# Side-chain swaps in a minibinder for a bacterial phasin

The target is a bacterial phasin family protein.

Target sequence: MKLWDSLQRGMEAGFDAAITAVHTITEKAGESIELTRLRREKTRYETQLTRLLAELGNAVYEKISRDQLDKVSEELGVRNKITDIAEKEARMAEIDKKLSKELKAQKR

Starting binder: SDDDEIDREIEELIRAIRGLVRPGSEYAEDMDDEEKEAALKRIEKRFKSLVKKAKNAKNKKKLKLQLYFAAAKLIILVFKLKDQ

Backbone model:
Amino acid sequence: MKLWDSLQRGMEAGFDAAITAVHTITEKAGESIELTRLRREKTRYETQLTRLLAELGNAVYEKISRDQLDKVSEELGVRNKITDIAEKEARMAEIDKKLSKELKAQKR
Amino acid sequence: SDDDEIDREIEELIRAIRGLVRPGSEYAEDMDDEEKEAALKRIEKRFKSLVKKAKNAKNKKKLKLQLYFAAAKLIILVFKLKDQ
């Protein structure tokens, strides 16, 4: 399941799509302490990613509006935010792997 | 309506950006670095045009949010290409 594809679909894919995808996954899985913990952890990363993407987008959007896009590529804050986003995406991929393994182990 | 057309253009822009970053794409594998840079410049021009259109749109808050996500993906693509 690719949550980012859901976020890219349209005008209403922003923050609400990330939260909706998390609720859908929770409803499909049986409850266990480990599954609940993993889903809560995934939700925290999804919320952080959505905020980071919106902040990054706002920074780039404002620079384009002021004809200053060339200055964005050299800003240390932009590089740091991109790195943070990549790290959070990697952590979510790890959580998705753990969720898949836990669902197989829990079977029903 | 004008807002619906801008929305569709933003979706096409996001799709174009994603096409440049997908490994294994038949289209992306045929492009050398010079062709990728030209495609990136065309995407940047389309983005600037859409920013101007969105500022004059009736539903500008919604379109601005979509452009935020497109902008984030665009700058990430730029950094990935520069790291190549």
């Amino acid at each position: 399941m690719k949550l980012w594809d859901s976020l890219q679909r349209g005008m209403e894919a922003g923050f609400d799509a990330a939260i909706t995808a998390v609720h859908t996954i929770t409803e499909k899985a049986g409850e266990s302490i480990e599954l609940t913990r993993l889903r809560r952890e995934k939700t925290r990363y999804e919320t952080q990613l959505t905020r980071l993407l919106a902040e990054l987008g706002n920074a780039v959007y404002e620079k384009i509006s002021r004809d200053q896009l060339d200055k964005v590529s050299e800003e240390l804050g932009v590089r740091n935010k991109i790195t943070d986003i990549a790290e959070k995406e990697a952590r979510m991929a790890e959580i998705d792997k753990k969720l898949s393994k836990e669902l197989k182990a829990q079977k029903r | 309506s004008d807002d619906d057309e801008i929305d569709r253009e933003i979706e096409e822009l996001i799709r174009a950006i994603r096409g440049l970053v997908r490994p294994g794409s038949e289209y992306a594998e045929d492009m050398d670095d010079e062709e990728k840079e030209a495609a990136l410049k065309r995407i940047e021009k389309r983005f600037k045009s859409l920013v101007k259109k969105a500022k004059n749109a009736k539903n500008k808050k919604k379109l601005k949010l979509q452009l935020y996500f497109a902008a984030a993906k665009l700058i990430i693509l730029v950094f990935k290409l520069k790291d190549q």

All structures and binding effects described here are computed, and none is measured.

## Step 1. Positions 7, 64 and 67

The binder's aspartate 7 goes to glutamate, lysine 64 to glutamate and leucine 67 to aspartate. Asp7 has no steady contact, while Lys64 and Leu67 rest against target Tyr61. With these swaps, predicted affinity falls sharply, and no reliable pose emerges. Two carboxylates may suit the aromatic ring poorly, although no swap is isolated.

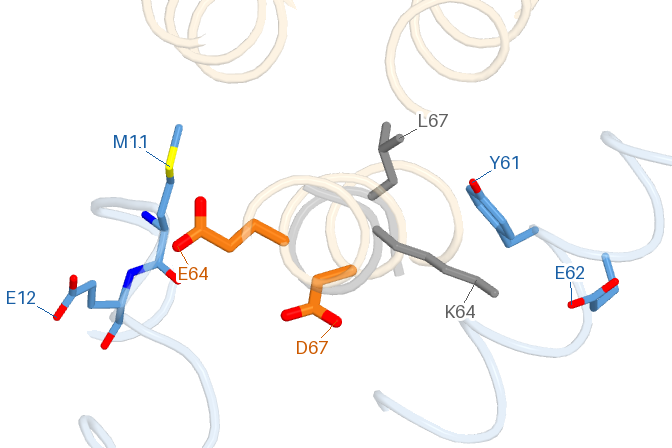
Lysine 64 to glutamate and leucine 67 to aspartate, overlaid on the parent pose near target Tyr61 and Glu62, with old side chains gray, new ones orange and target residues blue. Here and below, any dashes link polar atoms that lie close in one sampled model; the text follows the consensus of the predictions, so the two can differ.

## Step 2. Positions 62, 63 and 69

Lysine 62 goes to arginine, leucine 63 to asparagine and phenylalanine 69 to aspartate. Only Phe69 touches the target, at Leu53. Carrying these swaps, the binder is predicted to bind far worse than the parent sequence. Its placement becomes uncertain, perhaps because a charge replaces a hydrophobic contact, though the other swaps may contribute.

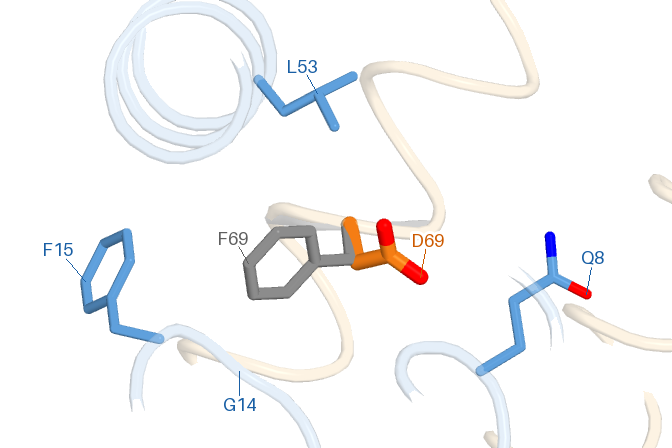
Phenylalanine 69 to aspartate, overlaid on the parent pose near target Phe15 and Leu53.

## Step 3. Position 69

Phenylalanine 69, against target Leu53, goes to tryptophan. The modelled variant is seemingly a much weaker binder, without a dependable pose. Aromatic character is evidently insufficient here, and the larger indole may not fit.

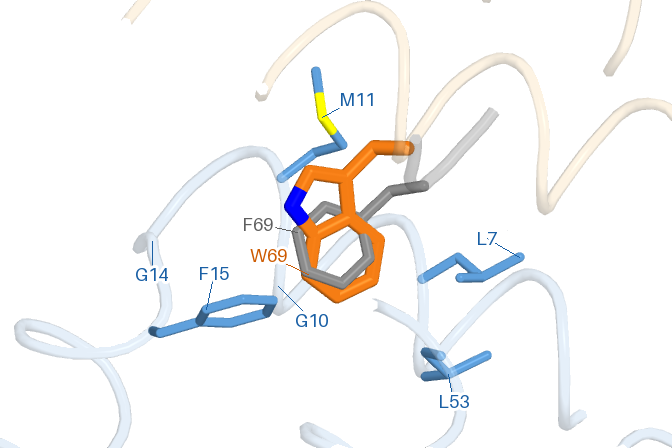
Phenylalanine 69 to tryptophan near target Leu7, Met11 and Leu53.

## Step 4. Positions 66, 76 and 79

Glutamine 66 goes to asparagine, isoleucine 76 to tryptophan and phenylalanine 79 to tryptophan. Gln66 has no stable partner, Ile76 meets target Leu56 and Ile82, and Phe79 meets target Ser73, Val78, Arg79 and Ile82. The predicted binding outlook is strongly negative. No convincing complex forms, possibly because two indoles overcrowd neighbouring sites.

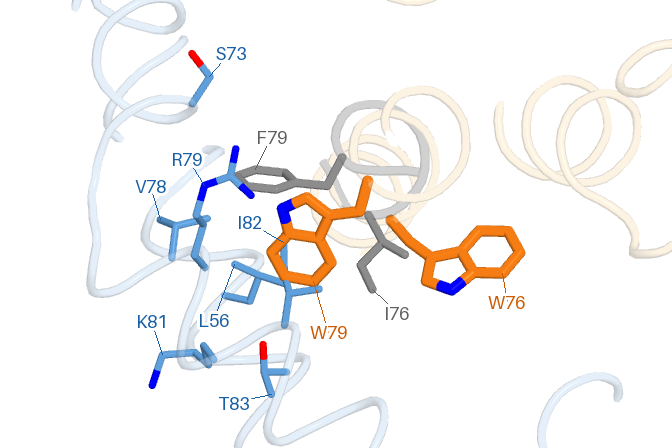
Isoleucine 76 to tryptophan and phenylalanine 79 to tryptophan, overlaid on the parent pose near target Leu56, Val78 and Ile82.

## Step 5. Position 65

Leucine 65, which makes no lasting target contact, goes to tyrosine. With this swap applied, modelled binding is enhanced, and the variant becomes the parent sequence. The pose shifts: Tyr65 grazes target Met11, and binder Gln66 meets target Glu12. Binder Glu11 and Glu44 also approach like charges, target Glu12 and Asp67 respectively, so the contacts do not readily explain the gain.

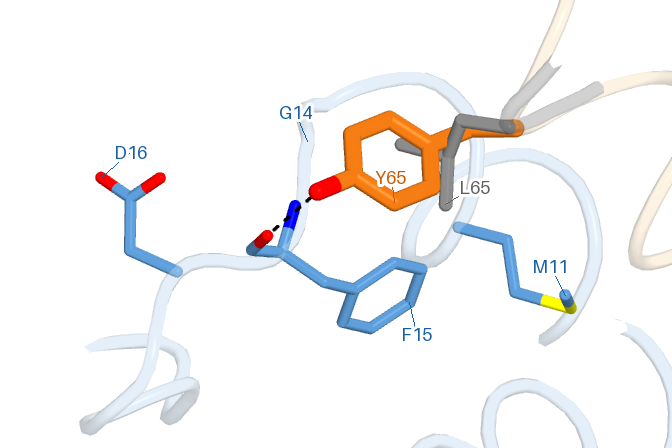
Leucine 65 to tyrosine near target Met11 and Phe15.

## Step 6. Position 11

Glutamate 11, hydrogen-bonded to target Gln8 and close to target Glu12, goes to phenylalanine. Predicted affinity stays about where it was, and the parent sequence is retained. In a shifted pose, Phe11 only brushes target Gly14, while binder Lys82 gains a salt bridge to target Asp70. Relief from repulsion may offset the lost hydrogen bond.

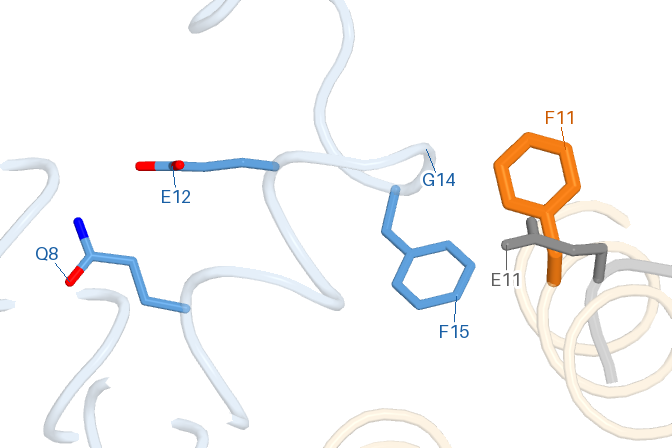
Glutamate 11 to phenylalanine near target Gln8, Glu12 and Gly14.

## Step 7. Positions 11, 73 and 76

Glutamate 11 again goes to phenylalanine, now with lysine 73 to tyrosine and isoleucine 76 to arginine. In the parent sequence, Glu11 adjoins target Gln8 and Glu12, Lys73 touches target Trp4, and Ile76 touches target Leu56, Ile82 and Ile85. Carrying all three, the binder is expected to bind better, and they are carried forward.

The pose moves again. Tyr73 lies against target Leu53, and Arg76 keeps the contact with target Ile82 while forming a salt bridge to target Glu89. Binder Tyr65 and Phe69 gain target Ala54 and Thr50, respectively. Phe11 has no steady contact and was neutral alone, which points to the other two swaps without separating them.

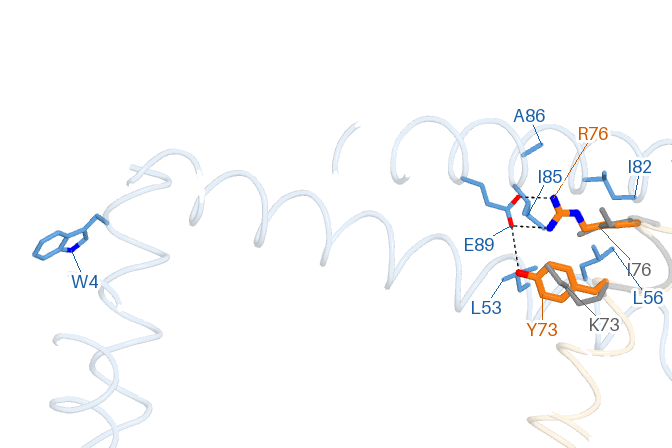
Lysine 73 to tyrosine and isoleucine 76 to arginine near target Leu53, Ile82 and Glu89.

## Step 8. Position 74

Leucine 74, packed against target Ile64, goes to serine. Modelled in complex, this variant appears a far weaker binder. Ser74 scarcely reaches that isoleucine, suggesting that a short polar side chain leaves a hydrophobic patch uncovered.

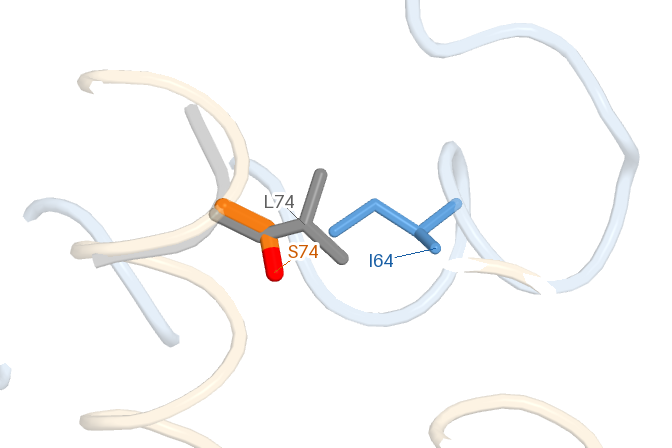
Leucine 74 to serine beside target Ile64, with the old binder overlaid on the new pose.

## Step 9. Position 74

The same leucine 74, on target Ile64, goes to lysine. The computed binding outlook is negative, though less so than for serine. Lys74 keeps the contact, but the pose shifts and binder Ile75 loses target Val60. Lysine's methylene groups probably replace leucine's hydrophobic surface only in part.

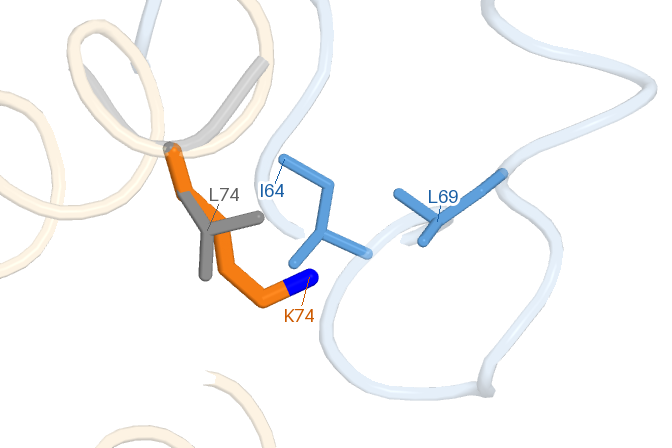
Leucine 74 to lysine near target Ile64 and Leu69, with the old binder overlaid on the new pose.

## Step 10. Position 79

Phenylalanine 79, touching target Ser73, Val78, Arg79 and Ile82, goes to valine. With valine in place, binding is predicted to be enhanced, giving a new parent sequence. Val79 keeps only target Ser73 and Ile82. However, binder Ala71 now meets target Gly57, binder Ile75 meets target Ser73, and binder Lys82 hydrogen-bonds to the backbone of target Asp70. The smaller residue may let the helix seat more closely.

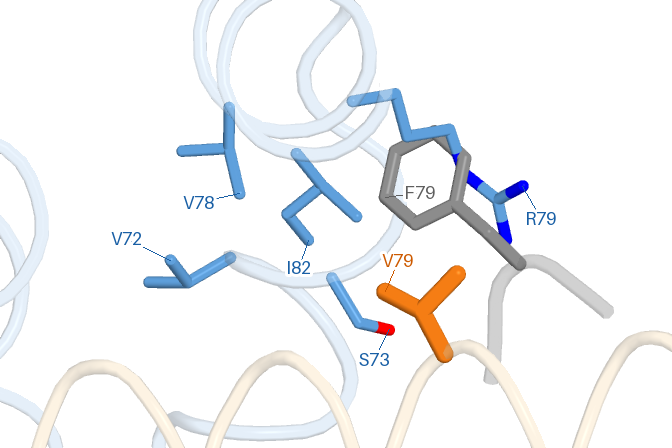
Phenylalanine 79 to valine near target Ser73, Val78 and Ile82.

## Step 11. Position 72

Alanine 72, against target Leu53 and Leu56, goes to leucine. Computed affinity falls steeply. Leu72 keeps both partners and adds target Gly57, but binder Tyr65 and Phe69 lose target Ala54 and Thr50. The extra bulk probably wedges that part of the helix away.

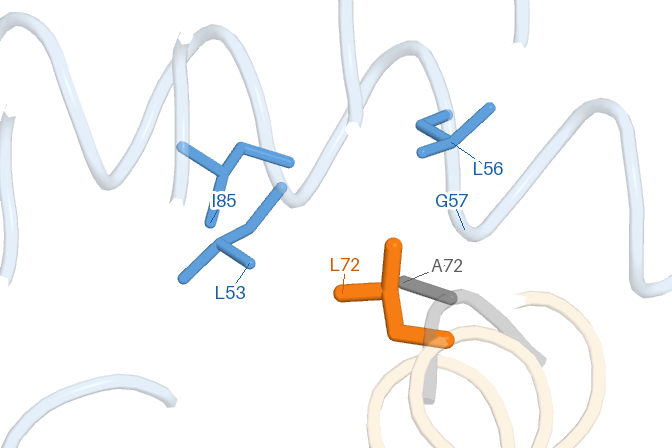
Alanine 72 to leucine near target Leu53, Leu56 and Gly57.

## Step 12. Position 71

Alanine 71, facing target Gly57, goes to glutamine. Carrying this swap, the binder is predicted to bind much worse than the parent sequence and cannot be placed reliably. Glycine allows helices to approach closely, which likely leaves no room for a long polar side chain.

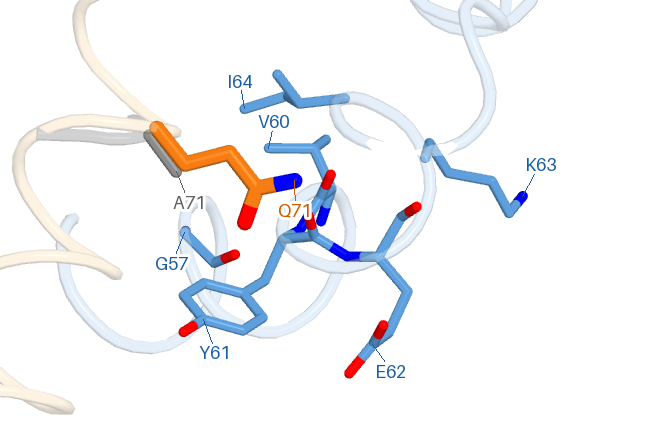
Alanine 71 to glutamine, overlaid on the parent pose near target Gly57, Val60 and Tyr61.

## Step 13. Position 47

Phenylalanine 47, in the second helix against target Tyr61 and Ile64, goes to tyrosine. The modelled variant is seemingly no different as a binder and is not adopted. Tyr47 still touches target Ile64 and hydrogen-bonds to the backbone of target Tyr61. That bond may merely repay the cost of desolvating the hydroxyl.

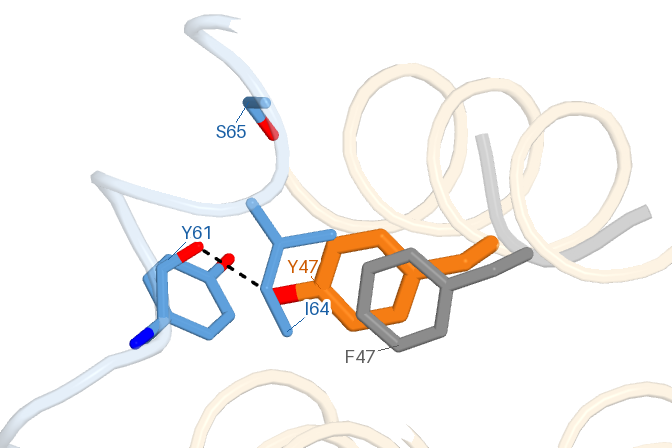
Phenylalanine 47 to tyrosine near target Tyr61, Ile64 and Ser65.

## Step 14. Position 75

Isoleucine 75, nestled among target Leu56, Val60, Val72 and Ser73, goes to arginine. The predicted outlook for binding is very poor, and no credible pose is found. This largely hydrophobic pocket probably cannot accommodate a long, charged side chain.

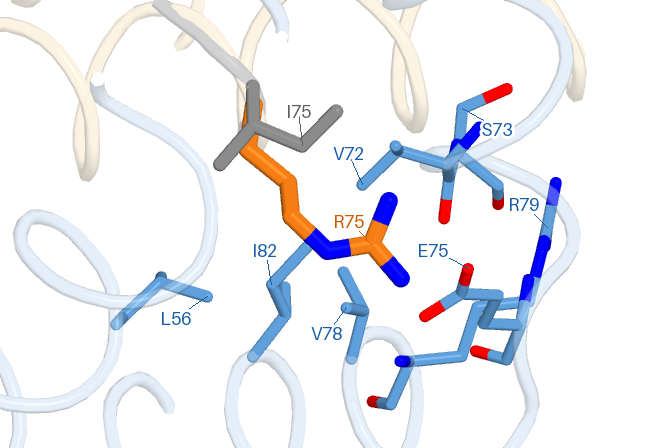
Isoleucine 75 to arginine, overlaid on the parent pose near target Leu56, Val72 and Ser73.

## Step 15. Position 76

Arginine 76, which touches target Ile82 and pairs with target Glu89, goes to leucine. With this swap applied, modelled binding is greatly reduced. Leu76 contacts target Ile82 and Ile85, but the salt bridge disappears and binder Ala71 loses target Gly57. The charge pair appears to be worth more than added hydrophobic contact.

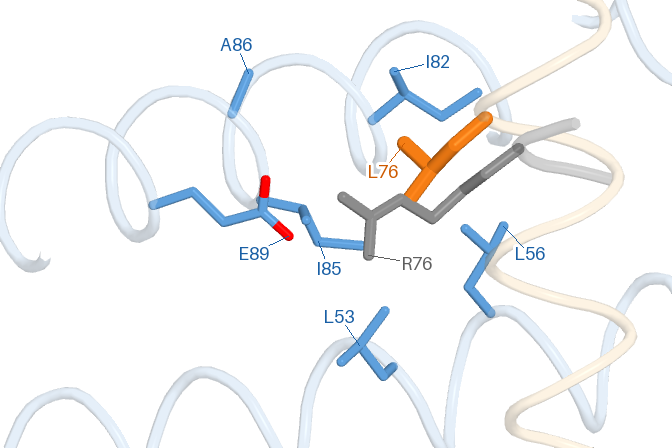
Arginine 76 to leucine near target Ile82, Ile85 and Glu89.

## Step 16. Positions 65, 72 and 83

Tyrosine 65 goes to histidine, alanine 72 to asparagine and aspartate 83 to tyrosine. Tyr65 touches target Ala54, Ala72 touches target Leu53 and Leu56, and Asp83 forms a salt bridge with target Arg79. Predicted affinity drops heavily, and the pose is unresolved. Crowding at position 72 would agree with step 11, but any of the swaps could contribute.

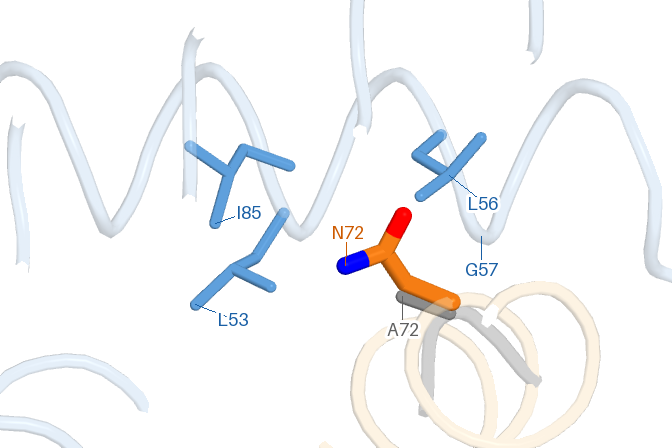
Alanine 72 to asparagine, overlaid on the parent pose near target Leu53 and Leu56.

## The resulting design and the target's preferences

The best design comes from step 10. It carries Phe11, Tyr65, Tyr73, Arg76 and Val79, has a confidently modelled interface, and is predicted to bind far better than the starting binder.

Final binder: SDDDEIDREIFELIRAIRGLVRPGSEYAEDMDDEEKEAALKRIEKRFKSLVKKAKNAKNKKKLKYQLYFAAAYLIRLVVKLKDQ

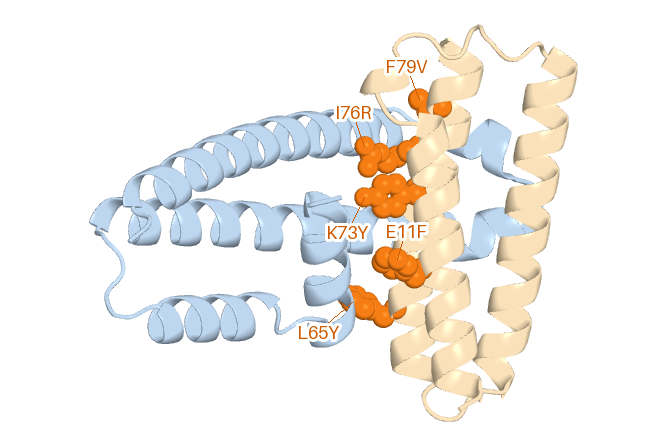
The final complex, with the target pale blue, the binder pale orange and side chains that differ from the start as orange spheres.

The binder's third helix carries most of the interface. At its centre, the predictions favor alanines at 71 and 72, facing target Gly57, Leu53 and Leu56. Around them they favor hydrophobic residues of matched size: Phe69 on target Leu53, Leu74 on target Ile64, Ile75 in the pocket by target Val60, and a compact Val79 on target Ile82. Binder Tyr65 and Tyr73 cover target Ala54 and Leu53. Target Tyr61 is surrounded by binder Phe47, Val51, Lys64 and Tyr68, and position 47 accepts either phenylalanine or tyrosine.

Charge is favored where it has a partner, most clearly binder Arg76 with target Glu89. Binder Lys48, Lys82 and Asp83 also form modelled salt bridges, though these are not tested singly. The predictions argue against bulk at 71 and 72, tryptophan at 69, polar or charged residues at 74 and 75, and trading the salt bridge at 76 for hydrophobic packing.